Substitutions in a nanobody against the toxin RelE

The target is the toxin RelE: MSDAPTDSPAPYRVEVASPARRDLQRLPSRIVHAVIEFISGPLAGNPHRLSKPLRNDLAGLHSARRGDYRVLLRIDDPNHTIVVVRIDHRAHAYRT

The starting nanobody, numbered sequentially along its chain, is: QVQLQESGGGLVQAGGSLRLSCTVSGRISDNSSMGWFRQAAGKGREFVAAMAWGIDYTYHTDSVKGRFTISKDSAKNTMYLQMNSLKPEDTAVYYCAHNDNLIRLLSQSSYKNWGQGTQVTVSS

Co-folded model of the target and the binder:
């Protein structure tokens, strides 16, 4: 309580796993810019509000949508970190 | 852990060009980013350009977009800033910096390793 000088929580640290880094390399530059802004800003600020937990084969992951793309992430609350594991175009995320 | 050294600064007339180099000792992770910043006399340090190291993504601030181009040569462990159509307002000490967080490439406070700077002076 006395260790928190503000009411706003600090944004989560962001790690990008190798598959997500490869996903970013394949996206058009304007999409990469939008994804970077979303992940580093709103999503890192409140990953639990801006993502939904996934089920079944993807249990333990969360999905956050922005426009035509989707960010798959793991939220590691003890370490105050999100790990981005995939970034997919929405139309193809579950078919390939 | 990485150490950075800028070179290529100097005196140039308005309209001229310079290419800055930032040579990096140590390992640059594909999950990191590099940036160029500048500080004019009496002003705070400001962002100029940045690149993600492990993907093909670069960003330039509006005041330099179209005139400055960030690039790299991974084999030489070197980042560049090609500066064209220079203006007196571009006069500053230019710094390269390293950030071990690819996604935070646009955040000055995330850059933890800095070079000593190289002076660029653009005369009218």
């Amino acid at each position: 309580m006395s260790d928190a000088p503000t009411d706003s929580p600090a944004p989560y640290r962001v790690e990008v796993a190798s598959p997500a880094r490869r996903d970013l390399q394949r996206l058009p530059s304007r999409i990469v810019h939008a994804v970077i802004e979303f992940i580093s800003g709103p999503l890192a600020g409140n990953p639990h509000r801006l993502s939904k937990p996934l089920r079944n084969d993807l249990a333990g992951l969360h999905s956050a949508r922005r426009g035509d793309y989707r960010v798959l992430l793991r939220i590691d609350d003890p370490n105050h970190t999100i790990v981005v594991v995939r970034i997919d175009h929405r139309a193809h995320a579950y078919r390939t | 852990q990485v150490q950075l050294q800028e070179s290529g600064g100097g005196l140039v007339q308005a309209g001229g060009s310079l290419r800055l180099s930032c040579t990096v000792s140590g390992r640059i992770s594909d999950n990191s980013s590099m940036g160029w910043f500048r500080q004019a006399a009496g002003k705070g340090r400001e962002f100029v350009a940045a690149m993600a190291w492990g993907i093909d993504y670069t960003y330039h601030t509006d005041s330099v977009k179209g005139r400055f181009t960030i690039s790299k040569d991974s084999a030489k462990n070197t980042m560049y800033l090609q500066m064209n159509s220079l203006k007196p307002e571009d006069t500053a000490v230019y710094y390269c910096a390293h950030n071990d967080n690819l996604i935070r490439l646009l955040s000055q406070s995330s850059y933890k390793n800095w070079g000593q700077g190289t002076q660029v002076t653009v005369s009218s």

Every structure and outcome here is a computed prediction, not a laboratory measurement.

Round 1. True or false: Ile55→Val in CDR2 makes the nanobody a weaker binder than its parent, the best design so far.

Result: True, it is predicted to be weaker. Ile55 packs against the target's helical Arg21 and Leu24. Valine, one carbon shorter, may fill that space less well, and the variant has no reliable pose.

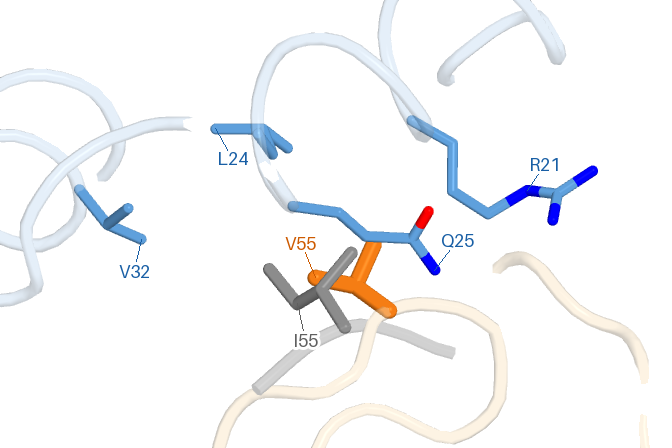
Ile55→Val near Arg21, Leu24, Gln25 and Val32, with the old side chain gray, the new one orange and target residues blue. These views use one predicted model apiece and draw its polar contacts as dashes; some don't hold up in repeat predictions, and the text doesn't count them.

Round 2. With Ile55→Pro and Leu105→Val, would the nanobody hold RelE more firmly?

Result: No, far less firmly, by prediction. Proline constrains the CDR2 backbone, while valine shortens a CDR3 side chain that rests on target Ile36. Placement becomes uncertain, and either substitution could be responsible.

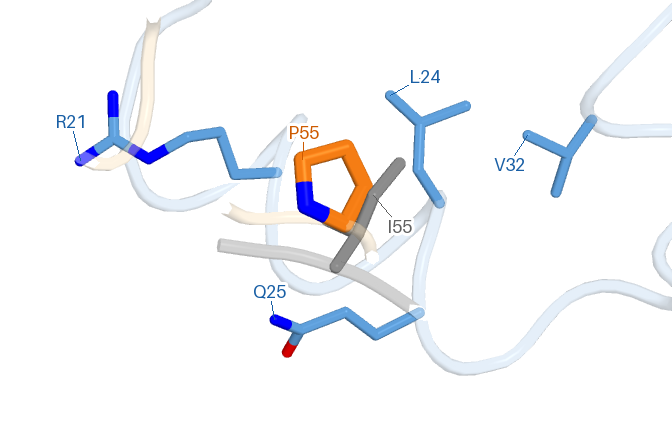
Ile55→Pro near target Arg21, Leu24, Gln25 and Val32.

Round 3. Is binding lost with Asn31→Asp and Ile55→Leu?

Result: Yes, predicted binding declines sharply. Asn31 in CDR1 only grazes target Val16 and Arg21. Aspartate adds a charge there, and leucine moves the branch point at 55. Without a dependable pose, the cause remains open.

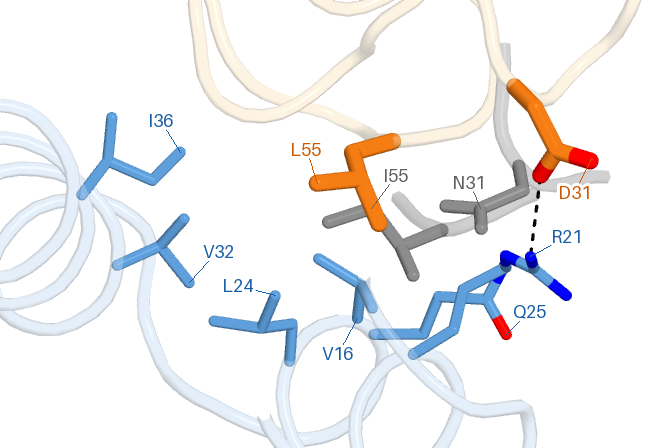
Asn31→Asp and Ile55→Leu among target Val16, Arg21, Leu24 and Gln25.

Round 4. In terms of binding, is Tyr59→Ser an improvement or a regression?

Result: A predicted regression. Tyr59 in CDR2 lies against target His33, and serine is probably too small to replace the ring. No clear binding mode emerges.

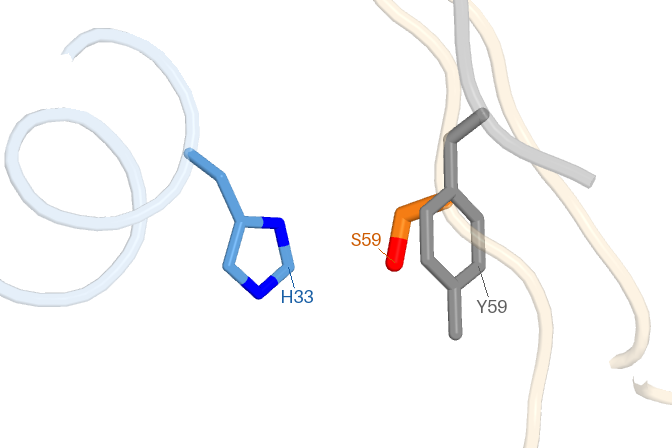
Tyr59→Ser beside target His33.

Round 5. What do Asp30→Glu and Tyr59→Ala do to binding?

Result: They are predicted to impair it. Asp30 in CDR1 forms a salt bridge with target Arg21, and glutamate keeps the charge but lengthens the reach. Alanine again removes the ring beside target His33. The pose is unresolved, and the two effects cannot be separated.

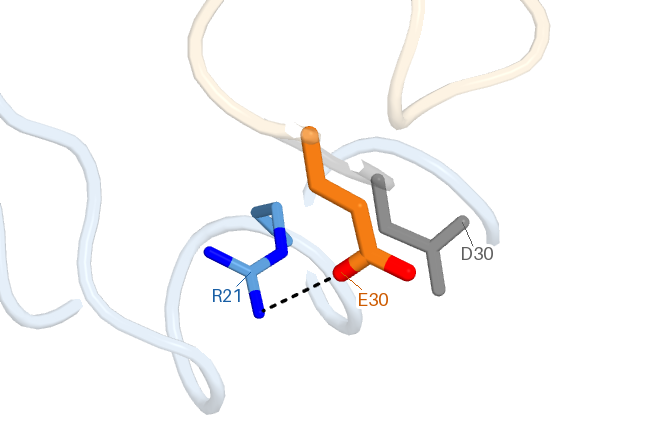
Asp30→Glu beside target Arg21.

Round 6. True or false: Asn31→Ser weakens binding.

Result: True, computed binding weakens. The nanobody no longer settles convincingly on RelE, which Asn31's faint contact with target Val16 and Arg21 does not explain.

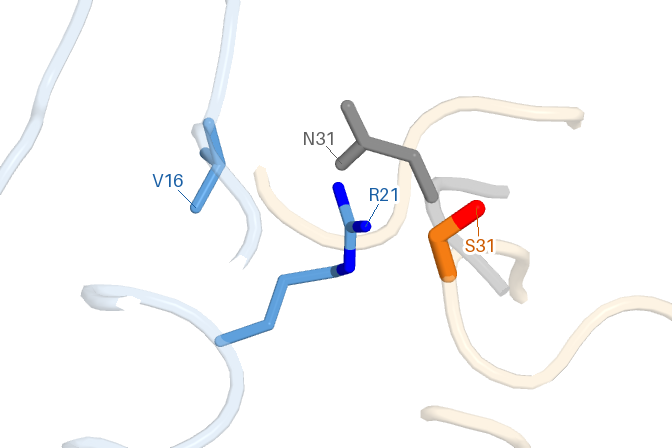
Asn31→Ser near target Val16 and Arg21.

Round 7. Would Ser109→Glu and Ser110→Gly give a firmer hold?

Result: No, the modelled hold is about as firm as before, and the parent stays. Neither CDR3 position touches RelE consistently, before or after. Elsewhere, binder Gly54 gains a backbone hydrogen bond to target Gln25, while binder Arg104 loses its bond to the backbone of target Ser40.

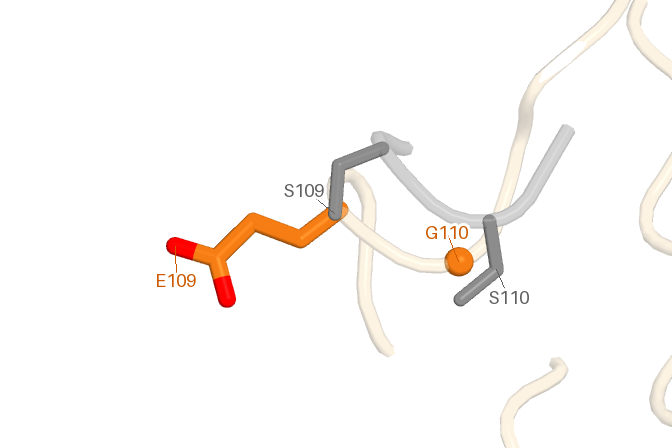
Ser109→Glu and Ser110→Gly, with no target residue close enough to show.

Round 8. Is binding lost with Ile55→Ser and Ile103→Met?

Result: Yes, predicted binding falls steeply. Ile103 in CDR3 nestles among target Val14, Val16, Ile36, Ile39 and Ser40, a largely hydrophobic patch spanning strand and helix. Flexible methionine may fit it poorly, but serine also strips away nonpolar bulk at 55. No trustworthy pose remains to tell these apart.

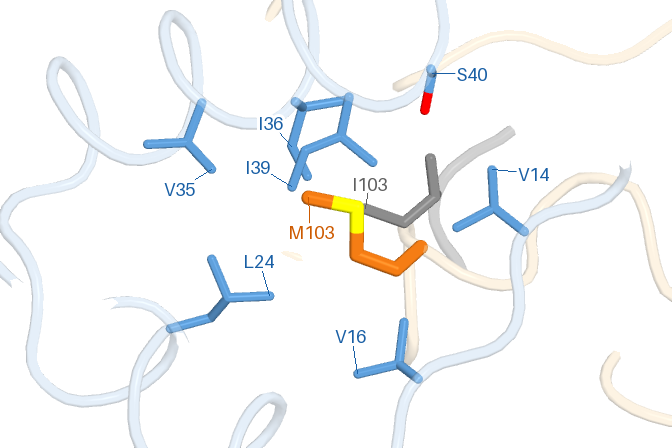
Ile103→Met among target Val14, Val16, Ile36, Ile39 and Ser40.

Round 9. For binding, is Gly54→Lys an improvement or a regression?

Result: A large predicted regression. Gly54 in CDR2 just brushes target Arg21 and Gln25. Lysine may crowd the loop or repel the arginine, though the pose is too uncertain to say.

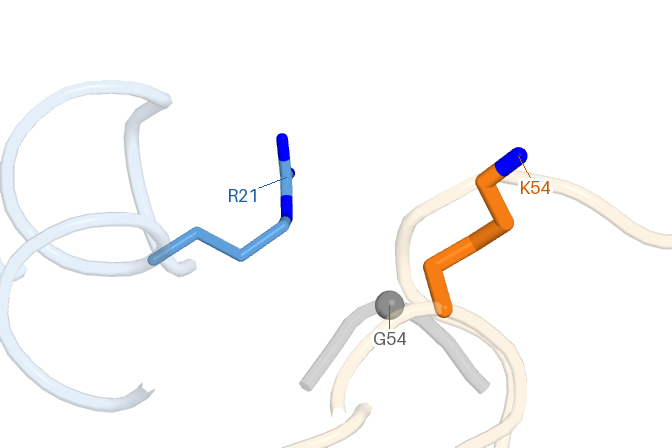
Gly54→Lys beside target Arg21.

Round 10. Briefly, how does Ile55→Tyr affect binding?

Result: It has little predicted effect, so the parent is kept. The ring meets target Val16 and Arg21 in place of Arg21 and Leu24, and the nanobody shifts. Binder Asn101 now packs on target Arg13, and binder Leu102 takes over target Val14 and Ile36 from Ile103. Binder Asp56 loses its backbone hydrogen bond to target Gln25. The gains and losses seem to cancel.

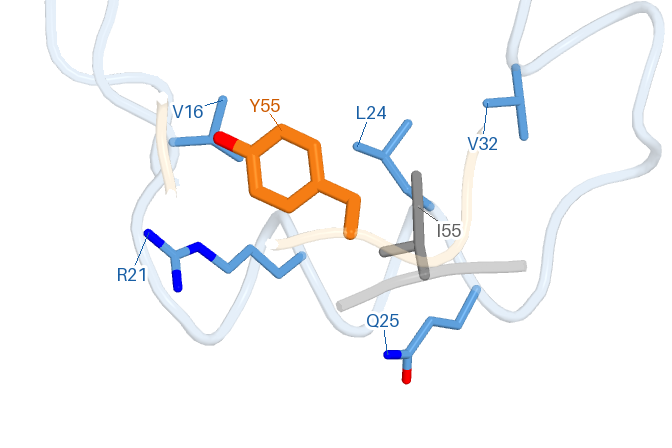
Ile55→Tyr near target Val16, Arg21, Leu24 and Gln25.

Round 11. True or false: Tyr57→Lys with Tyr59→Ile makes a weaker binder.

Result: True, it is predicted to be much weaker, with no well-defined pose. Tyr57 in CDR2 covers target Val32, His33 and Ile36 and hydrogen-bonds to His33, which Tyr59 also touches. Removing both rings probably undoes the grip on this helix, although their separate shares are unknown.

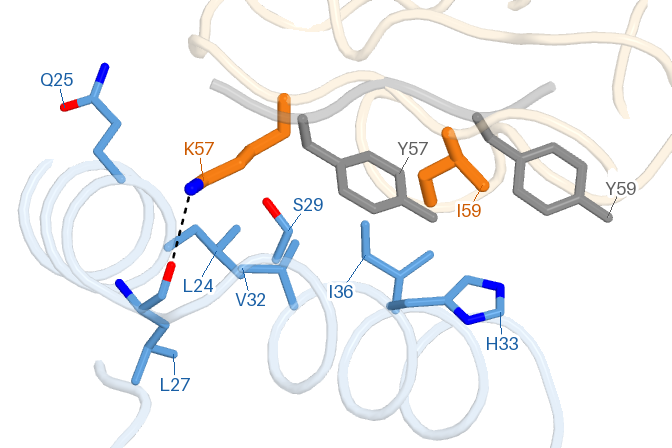
Tyr57→Lys and Tyr59→Ile near target Val32, His33 and Ile36.

Round 12. Would the nanobody hold on more firmly with Asn31→Ser and Asn101→Ile?

Result: No, about as firmly by prediction, and neither is kept. Asn101 in CDR3 hydrogen-bonds to the backbone of target Val14; isoleucine, lacking a polar group, leans on target Arg13 instead. The pose shifts, with Ser31 skimming target Arg13 and Val14. Binder Leu102 gains target Val14, Ile39 and Ser40, while Ile103 loses target Val14 and Ile36, and Asp56 loses its bond to target Gln25. Since Ser31 alone was unfavorable, Ile101 appears to compensate.

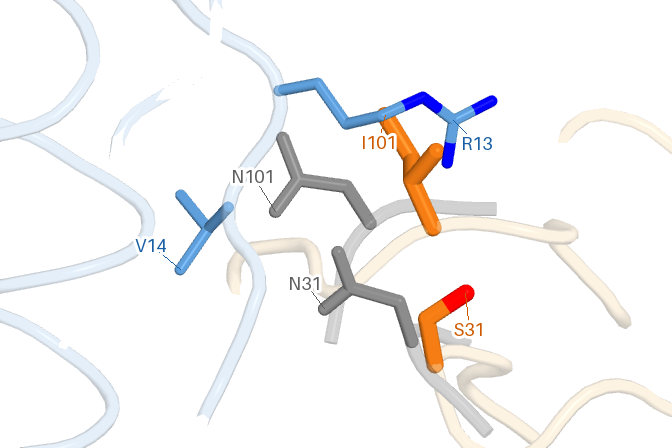
Asn31→Ser and Asn101→Ile near target Arg13 and Val14, with the old binder laid onto the new pose.

Round 13. Is binding lost with Asp30→Thr and Asp56→Ile?

Result: Yes, modelled binding declines and the placement is doubtful. Uncharged threonine cannot keep the salt bridge to target Arg21. Asp56 in CDR2 meets target Gln25 through a backbone hydrogen bond, which isoleucine might disturb by reshaping the loop. Either could contribute.

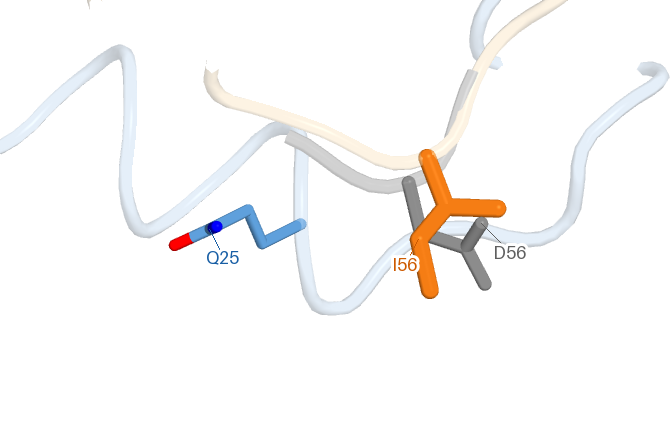
Asp56→Ile beside target Gln25.

Round 14. Does Leu105→Phe improve on the parent's binding or set it back?

Result: It is a predicted setback. Leu105 packs against target Ile36, where a rigid, larger ring may not fit. The variant finds no convincing position on RelE.

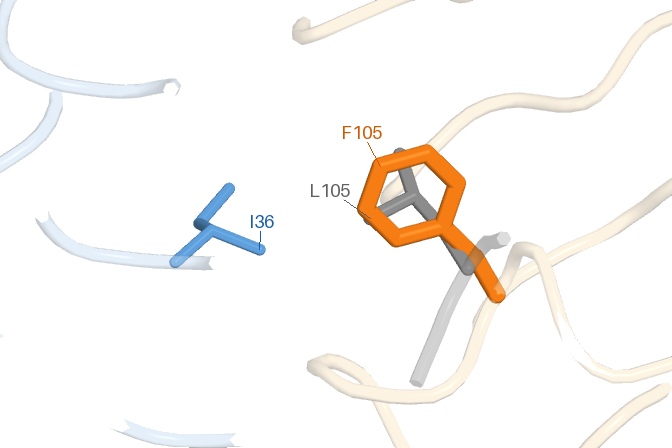
Leu105→Phe beside target Ile36.

Round 15. What does Ile55→Met do to binding?

Result: It is predicted to impair it severely, leaving no settled pose. Methionine is hydrophobic too, so shape probably matters beside target Arg21 and Leu24. Size alone is no guide, since tyrosine was accommodated in a shifted pose.

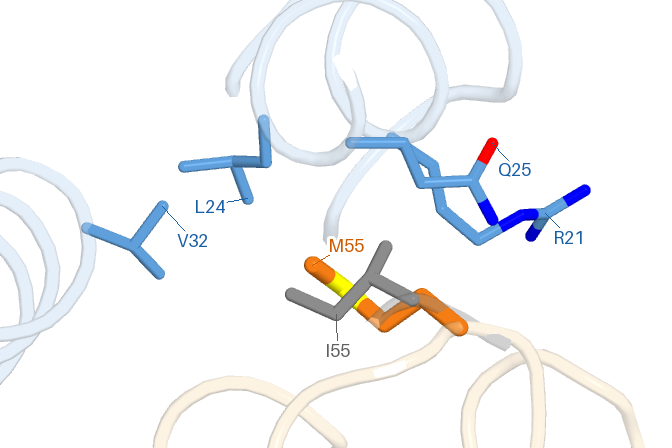
Ile55→Met near target Arg21, Leu24, Gln25 and Val32.

Round 16. True or false: Leu102→Phe with Ser107→Lys makes a weaker binder.

Result: False, it is predicted to be stronger, and both CDR3 substitutions enter the new parent. Leu102 hardly reaches target Arg21 and Leu24, whereas phenylalanine packs against both and against Val16, apparently filling spare room. Lys107 lightly touches target Ser40, where serine had no lasting contact. The ring looks the likelier contributor, but neither substitution is tested alone.

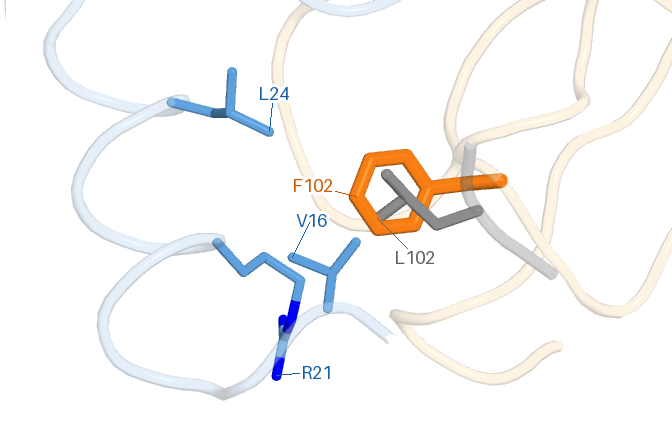
Leu102→Phe among target Val16, Arg21 and Leu24.

Round 17. Would Arg104→Tyr give a firmer hold on RelE?

Result: Yes, a far firmer predicted hold, and the substitution is kept. In the parent, Arg104 in CDR3 hydrogen-bonds to the backbone of target Ser40. Tyr104 bonds to the backbone of target Val14 instead and packs against Val14 and Ser40. Pairing a polar anchor with broad ring contact probably explains the gain.

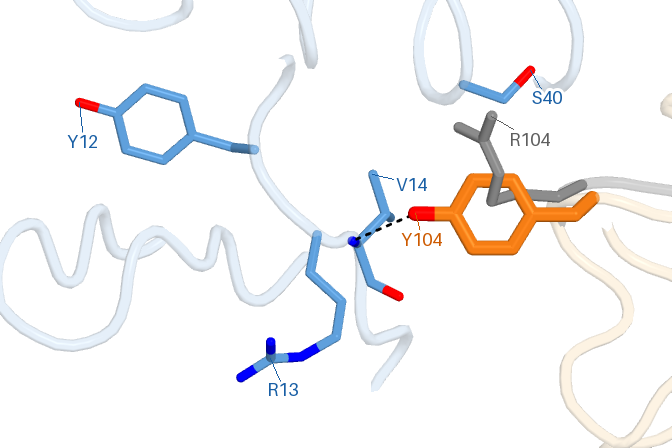
Arg104→Tyr among target Tyr12, Arg13, Val14 and Ser40.

The best design carries Leu102→Phe, Arg104→Tyr and Ser107→Lys. It is predicted to bind far better than the start, with a confidently modelled interface, and its sequence is: QVQLQESGGGLVQAGGSLRLSCTVSGRISDNSSMGWFRQAAGKGREFVAAMAWGIDYTYHTDSVKGRFTISKDSAKNTMYLQMNSLKPEDTAVYYCAHNDNFIYLLKQSSYKNWGQGTQVTVSS

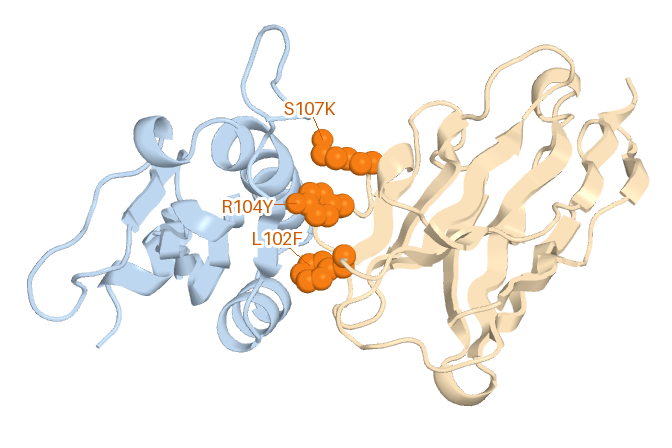
The final complex, with the target pale blue, the binder pale orange and the side chains that differ from the start as orange spheres.

The predictions favor a CDR3 that covers RelE's hydrophobic patch and hydrogen-bonds to the strand beside it. Binder Phe102 lies on target Val16, Arg21 and Leu24, Ile103 on Val14, Val16, Ile36 and Ile39, and Leu105 on Ile36. Binder Asn101 and Tyr104 both bond to the backbone of target Val14, with Tyr104 adding ring packing. At the edge, binder Leu106 and Lys107 rest on target Glu37 and Ser40, respectively.

In CDR2, the predictions favor isoleucine at 55 against target Arg21, Leu24 and Gln25, a preserved backbone bond from Asp56 to target Gln25, and tyrosines at 57 and 59 around target His33. They argue against valine or methionine at 55, serine at 59, lysine at 54, phenylalanine at 105 and serine alone at 31. Both variants that replace Asp30 also fare worse, though each carries a second substitution. The predicted gains come from CDR3 designs that add aromatic packing while leaving CDR2 intact.